Target, a MutH/Sau3AI family endonuclease from Flavobacteriaceae (possibly a single domain): MIFTIFTNAILGLKLGQKIEEFEKADIQVKTIRLKENNLPKEDISFPTFEYQELIETDWEDSDLKNILESKFFFVFYQFKGESLILRKVKFWNMPHSDILEAKNVWEAMVKTVSNGEIVKEVTEKGVRKTYFPKKTKNRVSHVRPHARNSADTYDLPVADKLTGLTEYTKHCFWLNASYVKDEIYLK

Starting binder, a 69-residue minibinder: QNDEDERRRREEIEFMIAFIEVIQRELRNNGGDMSPEDIRLLKRLLLWLARQLKKRGVNIPVSLAFSRQ

Here is the predicted structure of the unmutated complex.
């Protein structure tokens, strides 16, 4: 049976709005599309952060901590050629030790923004390389853009030392696709 | 118009059946590693899905039993 693409609205609406106990538990429903090799097609994004708010908020009150401490309900689909097959559903809470790994990313980001140390270099092709926490440096999380285009920005609390920029492209924290595969889907 | 509505209805039914089967498999295979609360939530989701199918004219008995080792 070929299972065609269907609407996440039915799943998300019915799960989050019609089941009172999900609403009481503040459950985060996440739909993941897996490649045939079990790796999610995308990392998981969170809401963008404002740079000023980021450096003014303690970890204990941060949006990231509050999101990561939520109970999750994952719905995994997998590509099979053109079809998308429902494979697995799972309630999941992030282990505390992994929340601490994500906290390290958050702290590095706060330090980077607070010091005005955003842009590390601008390449000959005009690509801005940043000091932002990279996926290769942390098993759990990283920071990268989540914006409509390069002009979709927030103000910087400290102008960037290299470029003098007073605003920067919107970013968010992401969960690494490999983390989702290894610690949620396969486990 | 009418063909598209029938196709959408069929796809919704097939999805809900598949969703029930996946939930039942998770309870059967992994229920021992779940908290009692998670098991209860999945069982309520199964019942909700069964009610949605019944509203659409599909009656599928839902087993809430599973094995543990």
């Amino acid at each position: 049976m070929i299972f065609t693409i269907f609407t996440n609205a039915i799943l998300g609406l019915k799960l989050g709005q019609k089941i009172e106990e999900f609403e009481k538990a503040d459950i985060q429903v996440k739909t993941i599309r897996l490649k045939e090799n079990n790796l999610p097609k995308e990392d998981i994004s969170f809401p963008t952060f404002e740079y000023q708010e980021l450096i003014e908020t303690d970890w204990e009150d941060s949006d990231l901590k509050n999101i990561l401490e939520s109970k999750f309900f994952f719905v995994f689909y997998q590509f099979k050629g053109e079809s998308l097959i429902l494979r697995k559903v799972k309630f999941w809470n992030m282990p505390h030790s992994d929340i601490l790994e994500a906290k390290n990313v958050w702290e590095a980001m706060v330090k980077t923004v607070s010091n005005g140390e955003i842009v590390k270099e601008v390449t000959e092709k005009g690509v801005r390389k940043t000091y932002f926490p990279k996926k290769t440096k942390n098993r759990v999380s990283h920071v990268r853009p989540h914006a409509r285009n390069s002009a979709d920005t927030y103000d910087l609390p400290v102008a960037d030392k290299l470029t003098g920029l007073t605003e920067y492209t919107k970013h968010c924290f992401w969960l690494n696709a490999s983390y989702v595969k290894d610690e949620i889907y396969l486990k | 118009q009418n063909d598209e509505d029938e196709r959408r209805r069929r796809e919704e039914i097939e999805f809900m059946i598949a969703f029930i089967e996946v939930i039942q498999r998770e309870l059967r295979n992994n229920g021992g590693d779940m908290s009692p609360e998670d098991i209860r939530l999945l069982k309520r989701l199964l019942l909700w899905l069964a009610r949605q199918l019944k509203k659409r004219g599909v009656n599928i008995p839902v087993s809430l039993a599973f094995s543990r080792q």

The site combines nonpolar target residues, including L11, F22, F73, L86, V89 and F91, with charged ones such as E21 and K71. The binder meets it with two helices: the first presents F15, F19 and V22, and the second D38, L41, L42, L45 and W48. Every structure and binding effect here comes from computation, and none has been measured.

Replacements always refer to the binder. Each variant is built on the running best, initially the starting binder, and compared with it.

## Variant 1

If E11A + L42S + A65S went into the binder, would the predicted complex be more or less stable?

About equally stable, so the running best stays. Position 11 gives up a marginal contact with target T4, and loop position 65 has no steady partner either way. L42 rests against target F73 and F91, whereas serine only grazes F91. That leucine seems dispensable, though a new contact between binder I23 and target V89 may compensate.

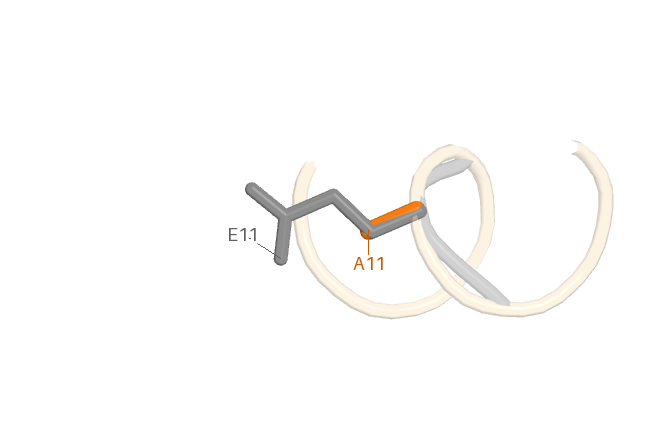
E11A, with the old binder laid onto the new pose and no target residue near enough to draw; close-ups show old side chains gray, new ones orange and target residues blue. In every panel, a dashed line is a polar contact in that particular model; the description keeps to bonds found in a majority of the models.

## Variant 2

Does E11P + E14D + F15S + D38G show enhanced predicted affinity over the running best?

No, greatly diminished. Serine is too small to replace F15 against target F3, L11 and Y77, glycine removes the salt bridge from D38 to target K71, and the pose shifts. Proline and glycine also tend to destabilize helices, so several causes are plausible.

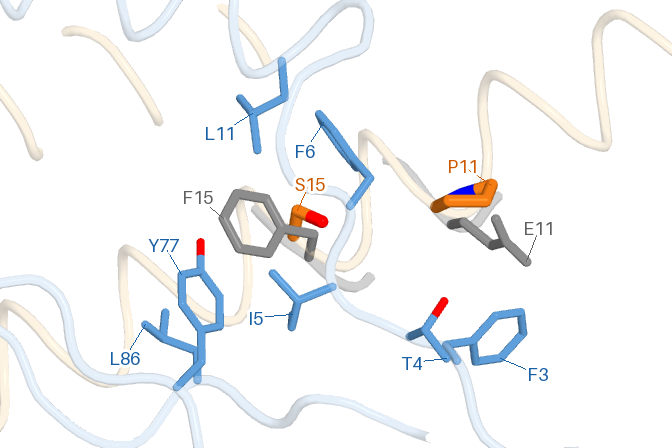
F15S and E11P, with target residues including F3, L11 and Y77.

## Variant 3

Should I expect E12M + E14D + E26Y + D38L to leave binding intact, or change it?

Expect a change, much for the worse. No reliable pose emerges, so the new contacts are unknown. Previously E12 lay against target I10, E26 against target K88 and V89, and D38 paired with target K71. Leucine cannot form that charge pair, which may contribute.

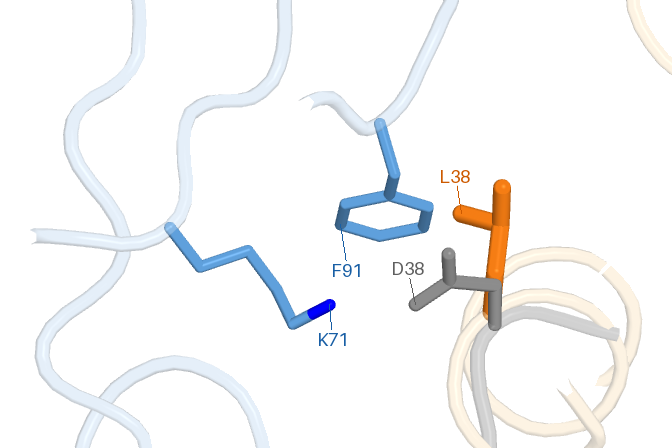
D38L laid onto the earlier design's pose, beside target K71 and F91.

## Variant 4

Would F15W + I23V + E26T + L45K strengthen the binder's modelled grip?

No, it weakens the grip sharply. Tryptophan keeps target Y77 but exchanges target F3 and L11 for I5. Both V23 and T26 only brush target V89. Lysine at 45 abandons target F73, plausibly because a charged side chain is a poor partner for that nonpolar ring.

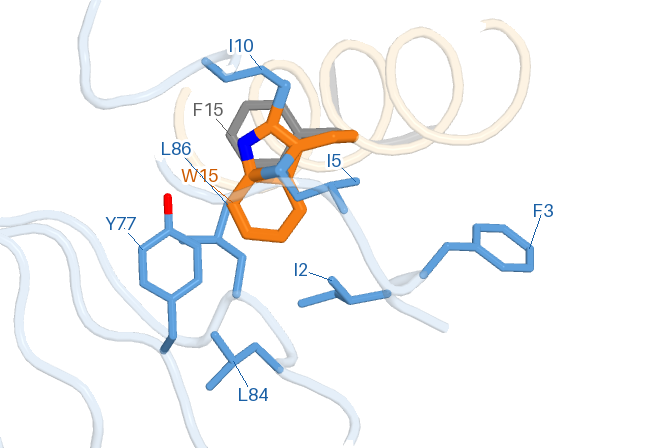
F15W, with target residues including F3, I5 and Y77.

## Variant 5

Does E12D + E26R + R40H + W48R enhance predicted binding?

No, it reduces binding greatly. Arginine at 48 makes a salt bridge with target E21 and a hydrogen bond to the backbone of target Q17, but the tryptophan's packing against target K18 is gone. Positions 12 and 26 lose their packing too, and the pose moves. The new polar bonds apparently cannot offset these changes.

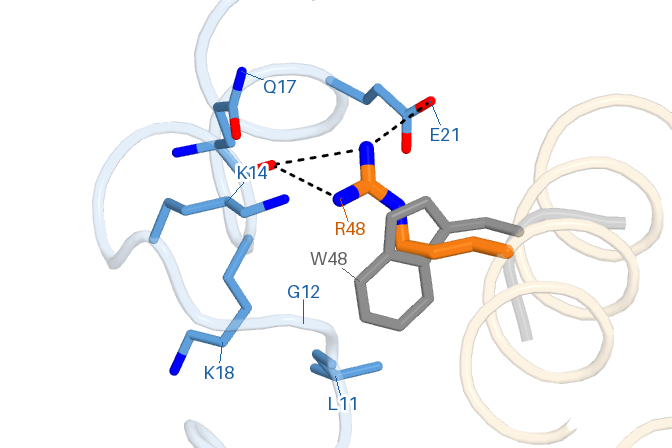
W48R, with target residues including Q17, K18 and E21.

## Variant 6

With E11Y + E14K + L41E, would the modelled complex be more or less stable?

Much less stable. Tyrosine gains packing against target F3 and F6, while position 14 loses only faint contacts. L41 sits between target F22 and F91, and glutamate keeps only F91. Placing a charge among these aromatic rings is a likely cost.

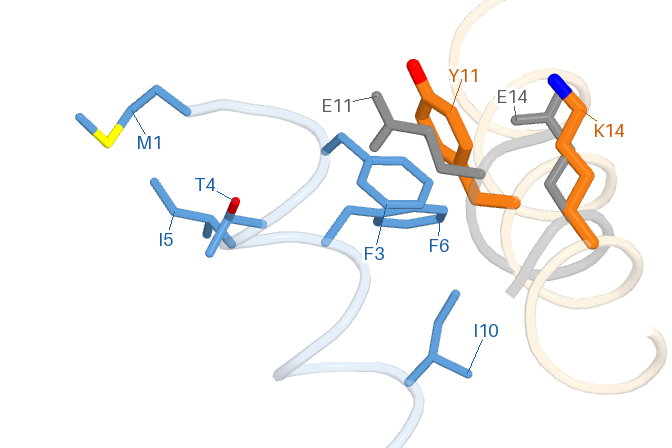
E11Y and E14K, with target residues including F3 and F6.

## Variant 7

Is E11Y + E12W + V22I + L42M predicted to have higher affinity than the running best?

No, comparable, and nothing is carried forward. Isoleucine meets the same target L86, K88 and V89 as valine did. Methionine keeps target F73 and F91 and adds V89, while W12 moves from target I10 to L11. Y11 has no steady partner this time. The replacements at 22 and 42 preserve nonpolar character, which may explain the tolerance.

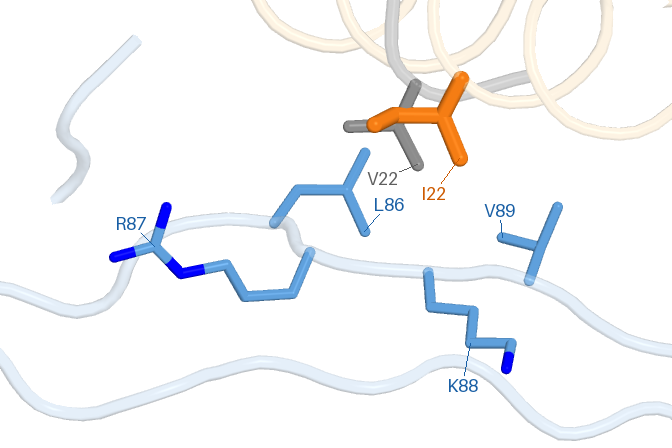
V22I beside target L86, R87, K88 and V89.

## Variant 8

Should I expect R25Y + R44N + Q52N to preserve binding, or alter it?

Expect binding to stay intact, with the running best unchanged. Tyrosine drops the hydrogen bond from R25 to the backbone of target R87. Asparagine turns the salt bridge between R44 and target E21 into a hydrogen bond, and position 52 remains without a steady contact. Neither arginine appears essential.

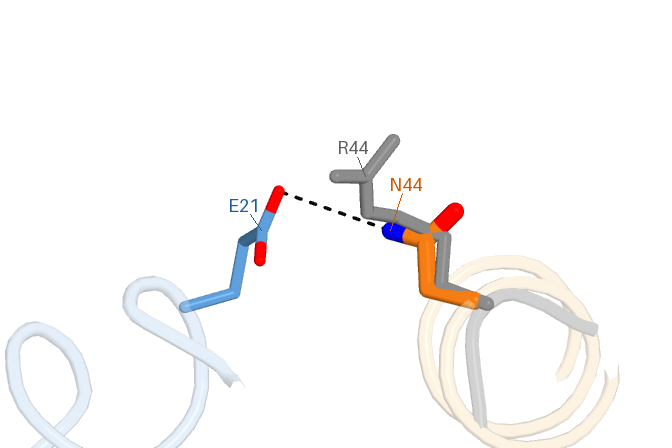
R44N beside target E21.

## Variant 9

Would E11R + E26D + R44H be predicted to tighten the grip?

No, it loosens it considerably. R11 finds no steady partner, the shorter D26 loses target K88 and only skims V89, and histidine rests on target E21 without the salt bridge. Binder L42 also loses target F73, and binder W48 loses target K18, suggesting that the second helix sits less well.

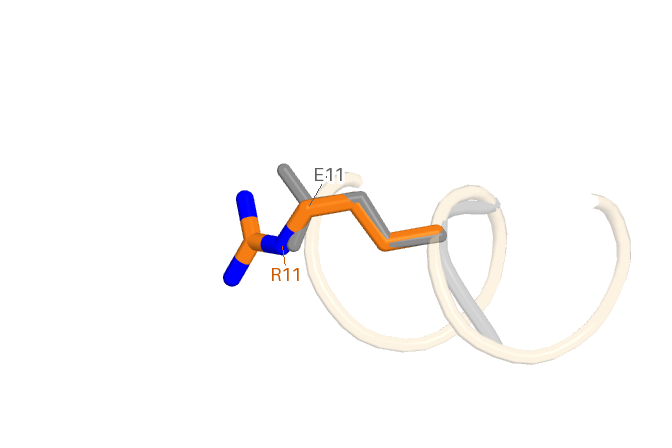
E11R, with the old binder laid onto the new pose and no target residue close enough to draw.

## Variant 10

Does R8E + F15Q + S63D + A65S improve computed binding?

Yes, it enhances binding, and all four replacements enter the running best. Glutamine exchanges the phenylalanine's packing on target F3, L11 and Y77 for a hydrogen bond to target N8. Its amide may suit this loop, with a reach that serine lacks. Positions 8, 63 and 65 make no steady contacts, but they add negative charge or polarity and could act indirectly, so F15Q cannot take sole credit.

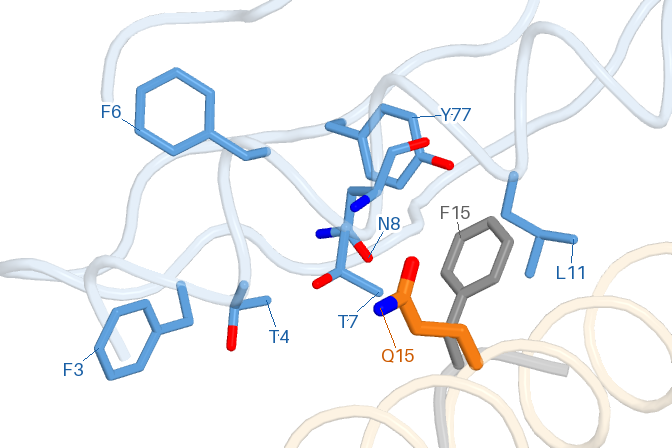
F15Q, with target residues including N8, L11 and Y77.

## Variant 11

If R7A + L42S + R44V went in, would the predicted complex gain or lose stability?

It gains stability and becomes the running best. Alanine removes a faint contact with target F3, and serine loosens the contact with target F91. Position 44, where arginine had come to lie on target F22, now meets target E21. These local changes do not explain the gain well. The unchanged binder E11, however, now lies against target F6 and T7 and hydrogen-bonds to the T7 backbone, which may anchor the first helix.

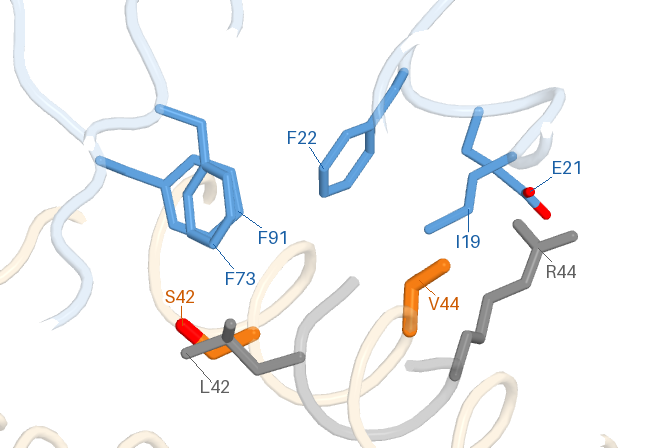
R44V and L42S, with target residues including E21, F22 and F91.

## Variant 12

Does Q15Y + A18M + E21V show enhanced modelled affinity over the running best?

No, diminished. In the running best, Q15 hydrogen-bonds to target Y77 and the N8 backbone. Tyrosine keeps the Y77 bond but swaps N8 for the target G12 backbone. Methionine at 18 meets target F3 where alanine met F6, and binder position 21 has no steady partner. Binder E11 loses its backbone bonds to target T7 and N8, so the larger residues may disturb the fit along this loop.

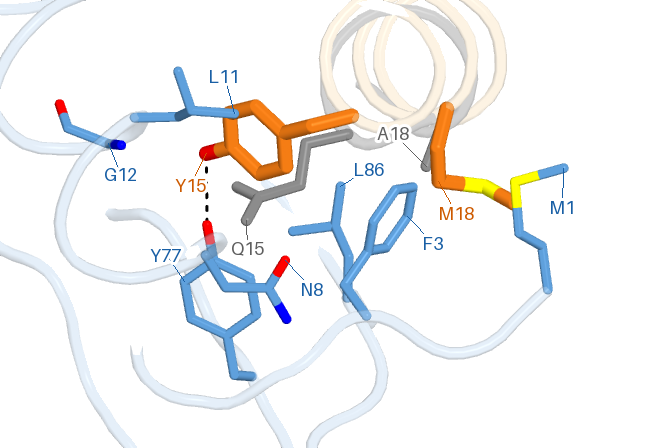
Q15Y and A18M, with target residues including F3, N8, G12 and Y77.

## Variant 13

Should I expect A18Y + F19V + L45F to leave binding as it is, or change it?

Expect it to become far worse. F19 spans target L11, L15, V75, L86 and V89, while valine reaches only the last two. Y18 shifts from target F6 to L86, and F45 adds target L15 and I19. Binder V22 meanwhile loses target L86, K88 and V89. Extra bulk at the neighbouring positions does not seem to make up for a smaller residue at 19.

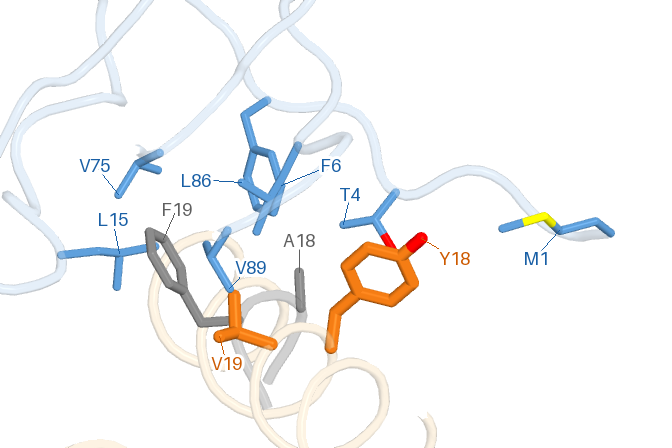
F19V and A18Y, with target residues including F6, L15, V75, L86 and V89.

## Variant 14

Would E11M + E12V + F19K + E26I give a stronger predicted grip?

No, a much weaker one, with no dependable pose. Methionine cannot reproduce E11's hydrogen bonds, and valine cannot keep the salt bridge that E12 now makes with target K14. Lysine would bring a charge into the nonpolar pocket that holds F19. Any of these could be costly.

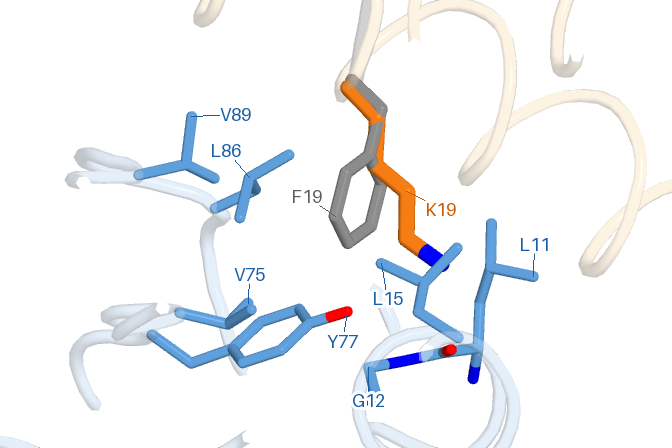
F19K laid onto the earlier design's pose, with target residues including L11, L15, V75 and L86.

## Variant 15

Does A18Y + E26T + V44L enhance modelled binding?

No, it reduces binding greatly. Tyrosine keeps target F6 and adds T4 and L86, leucine still meets target E21, and threonine loses the light contacts of E26. Further along the first helix, binder I23 loses target V89 and binder R25 its bond to target R87. The large ring may prop that helix away from the target.

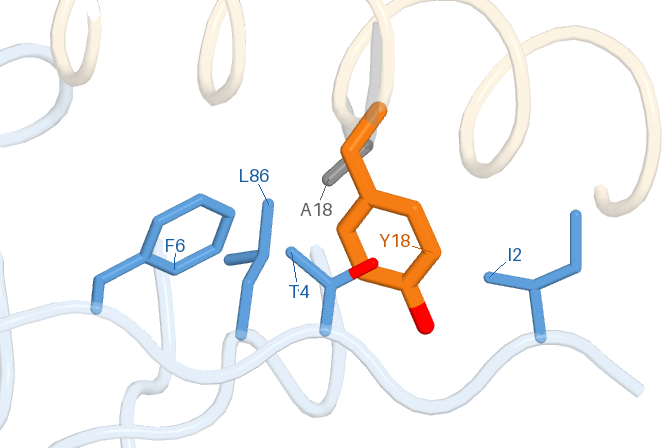
A18Y beside target I2, T4, F6 and L86.

## Variant 16

With E12F + E21L + D38Q + L41E, would the computed complex be more or less stable?

Far less stable, and no pose can be trusted. The replacements remove the binder charges that pair with target K14 and K71. Glutamate also displaces a leucine nestled among target F22, I27, K71 and F91. Variant 6 shares L41E, which strengthens suspicion of that replacement without isolating it.

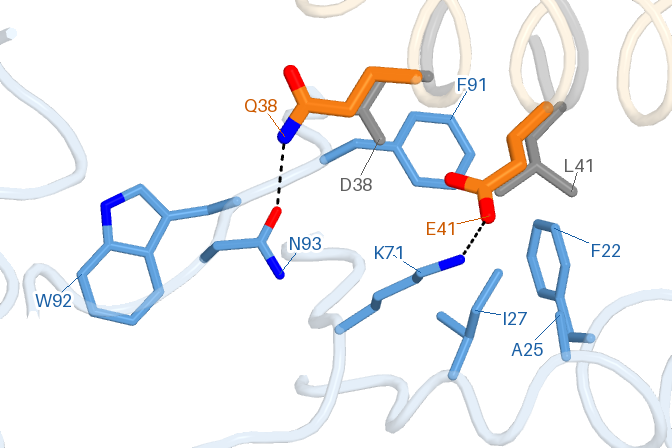
L41E and D38Q, with target residues including F22, I27, K71 and F91.

## Variant 17

Is E12S + A18H + S42Y expected to have higher affinity than the running best?

No, lower. Histidine and tyrosine add packing and backbone hydrogen bonds at target L86 and F91, respectively. However, serine gives up the salt bridge to target K14, and binder E11 loses its hold on target F6 and T7. Enlarging position 18 again coincides with lost contacts elsewhere on the first helix.

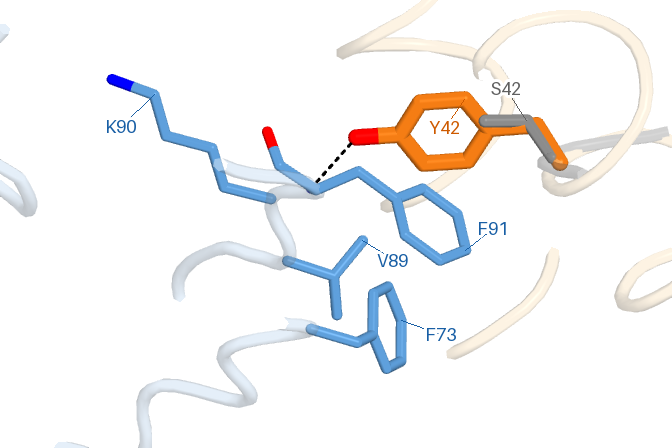
S42Y beside target F73, V89, K90 and F91.

## Variant 18

Should I expect F19Q + R25Q + E26P to leave binding intact, or change it?

Expect a large change for the worse. Polar glutamine at 19 retains only target L86 from the phenylalanine's pocket. Q25 loses the bond to target R87, and proline at 26 has no steady contact and may distort the helix. Binder E11 also loses its backbone bonds to target T7 and N8.

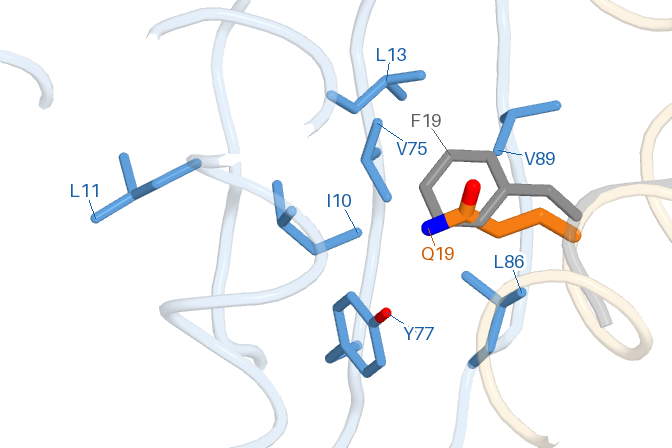
F19Q, with target residues including L11, V75, L86 and V89.

## What the target wants

The overall best is variant 11, which carries R7A + R8E + F15Q + L42S + R44V + S63D + A65S. It has a confidently modelled interface and is predicted to bind far better than the starting binder.

Final binder: QNDEDEAERREEIEQMIAFIEVIQRELRNNGGDMSPEDIRLSKVLLLWLARQLKKRGVNIPVDLSFSRQ

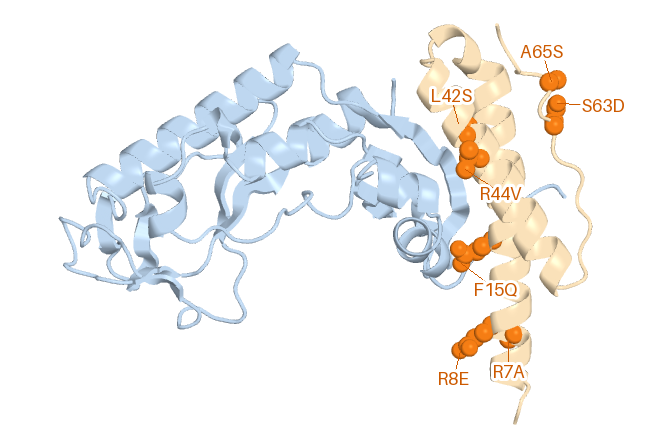
The whole final complex, with the target pale blue, the binder pale orange and side chains that differ from the start as orange spheres.

Because replacements came in groups, each preference is an inference. The predictions favor a nonpolar core: a large aromatic F19 in the pocket formed by target L11, L15, V75, L86 and V89, valine or isoleucine at binder position 22, and binder L41 and L45 against the target's phenylalanines. Binder W48 extends this surface over target L15, K18 and I19.

Around that core, they favor polar side chains with specific partners. Binder E11 and Q15 hydrogen-bond to the target loop at T7 and N8, while binder E12 and D38 pair with target K14 and K71. Binder position 18 does best as a small alanine, and positions 42 and 44 accept serine and valine. Binder E26 is worth keeping, since every variant that replaces it fares far worse, although its light contacts do not explain why.

The predictions disfavor charge at binder positions 19, 41 and 45, a smaller or polar residue at 19, bulk at 18, loss of the acid at 38, and proline in the first helix. New contacts seem to offer little when they disturb those that already seat the helices.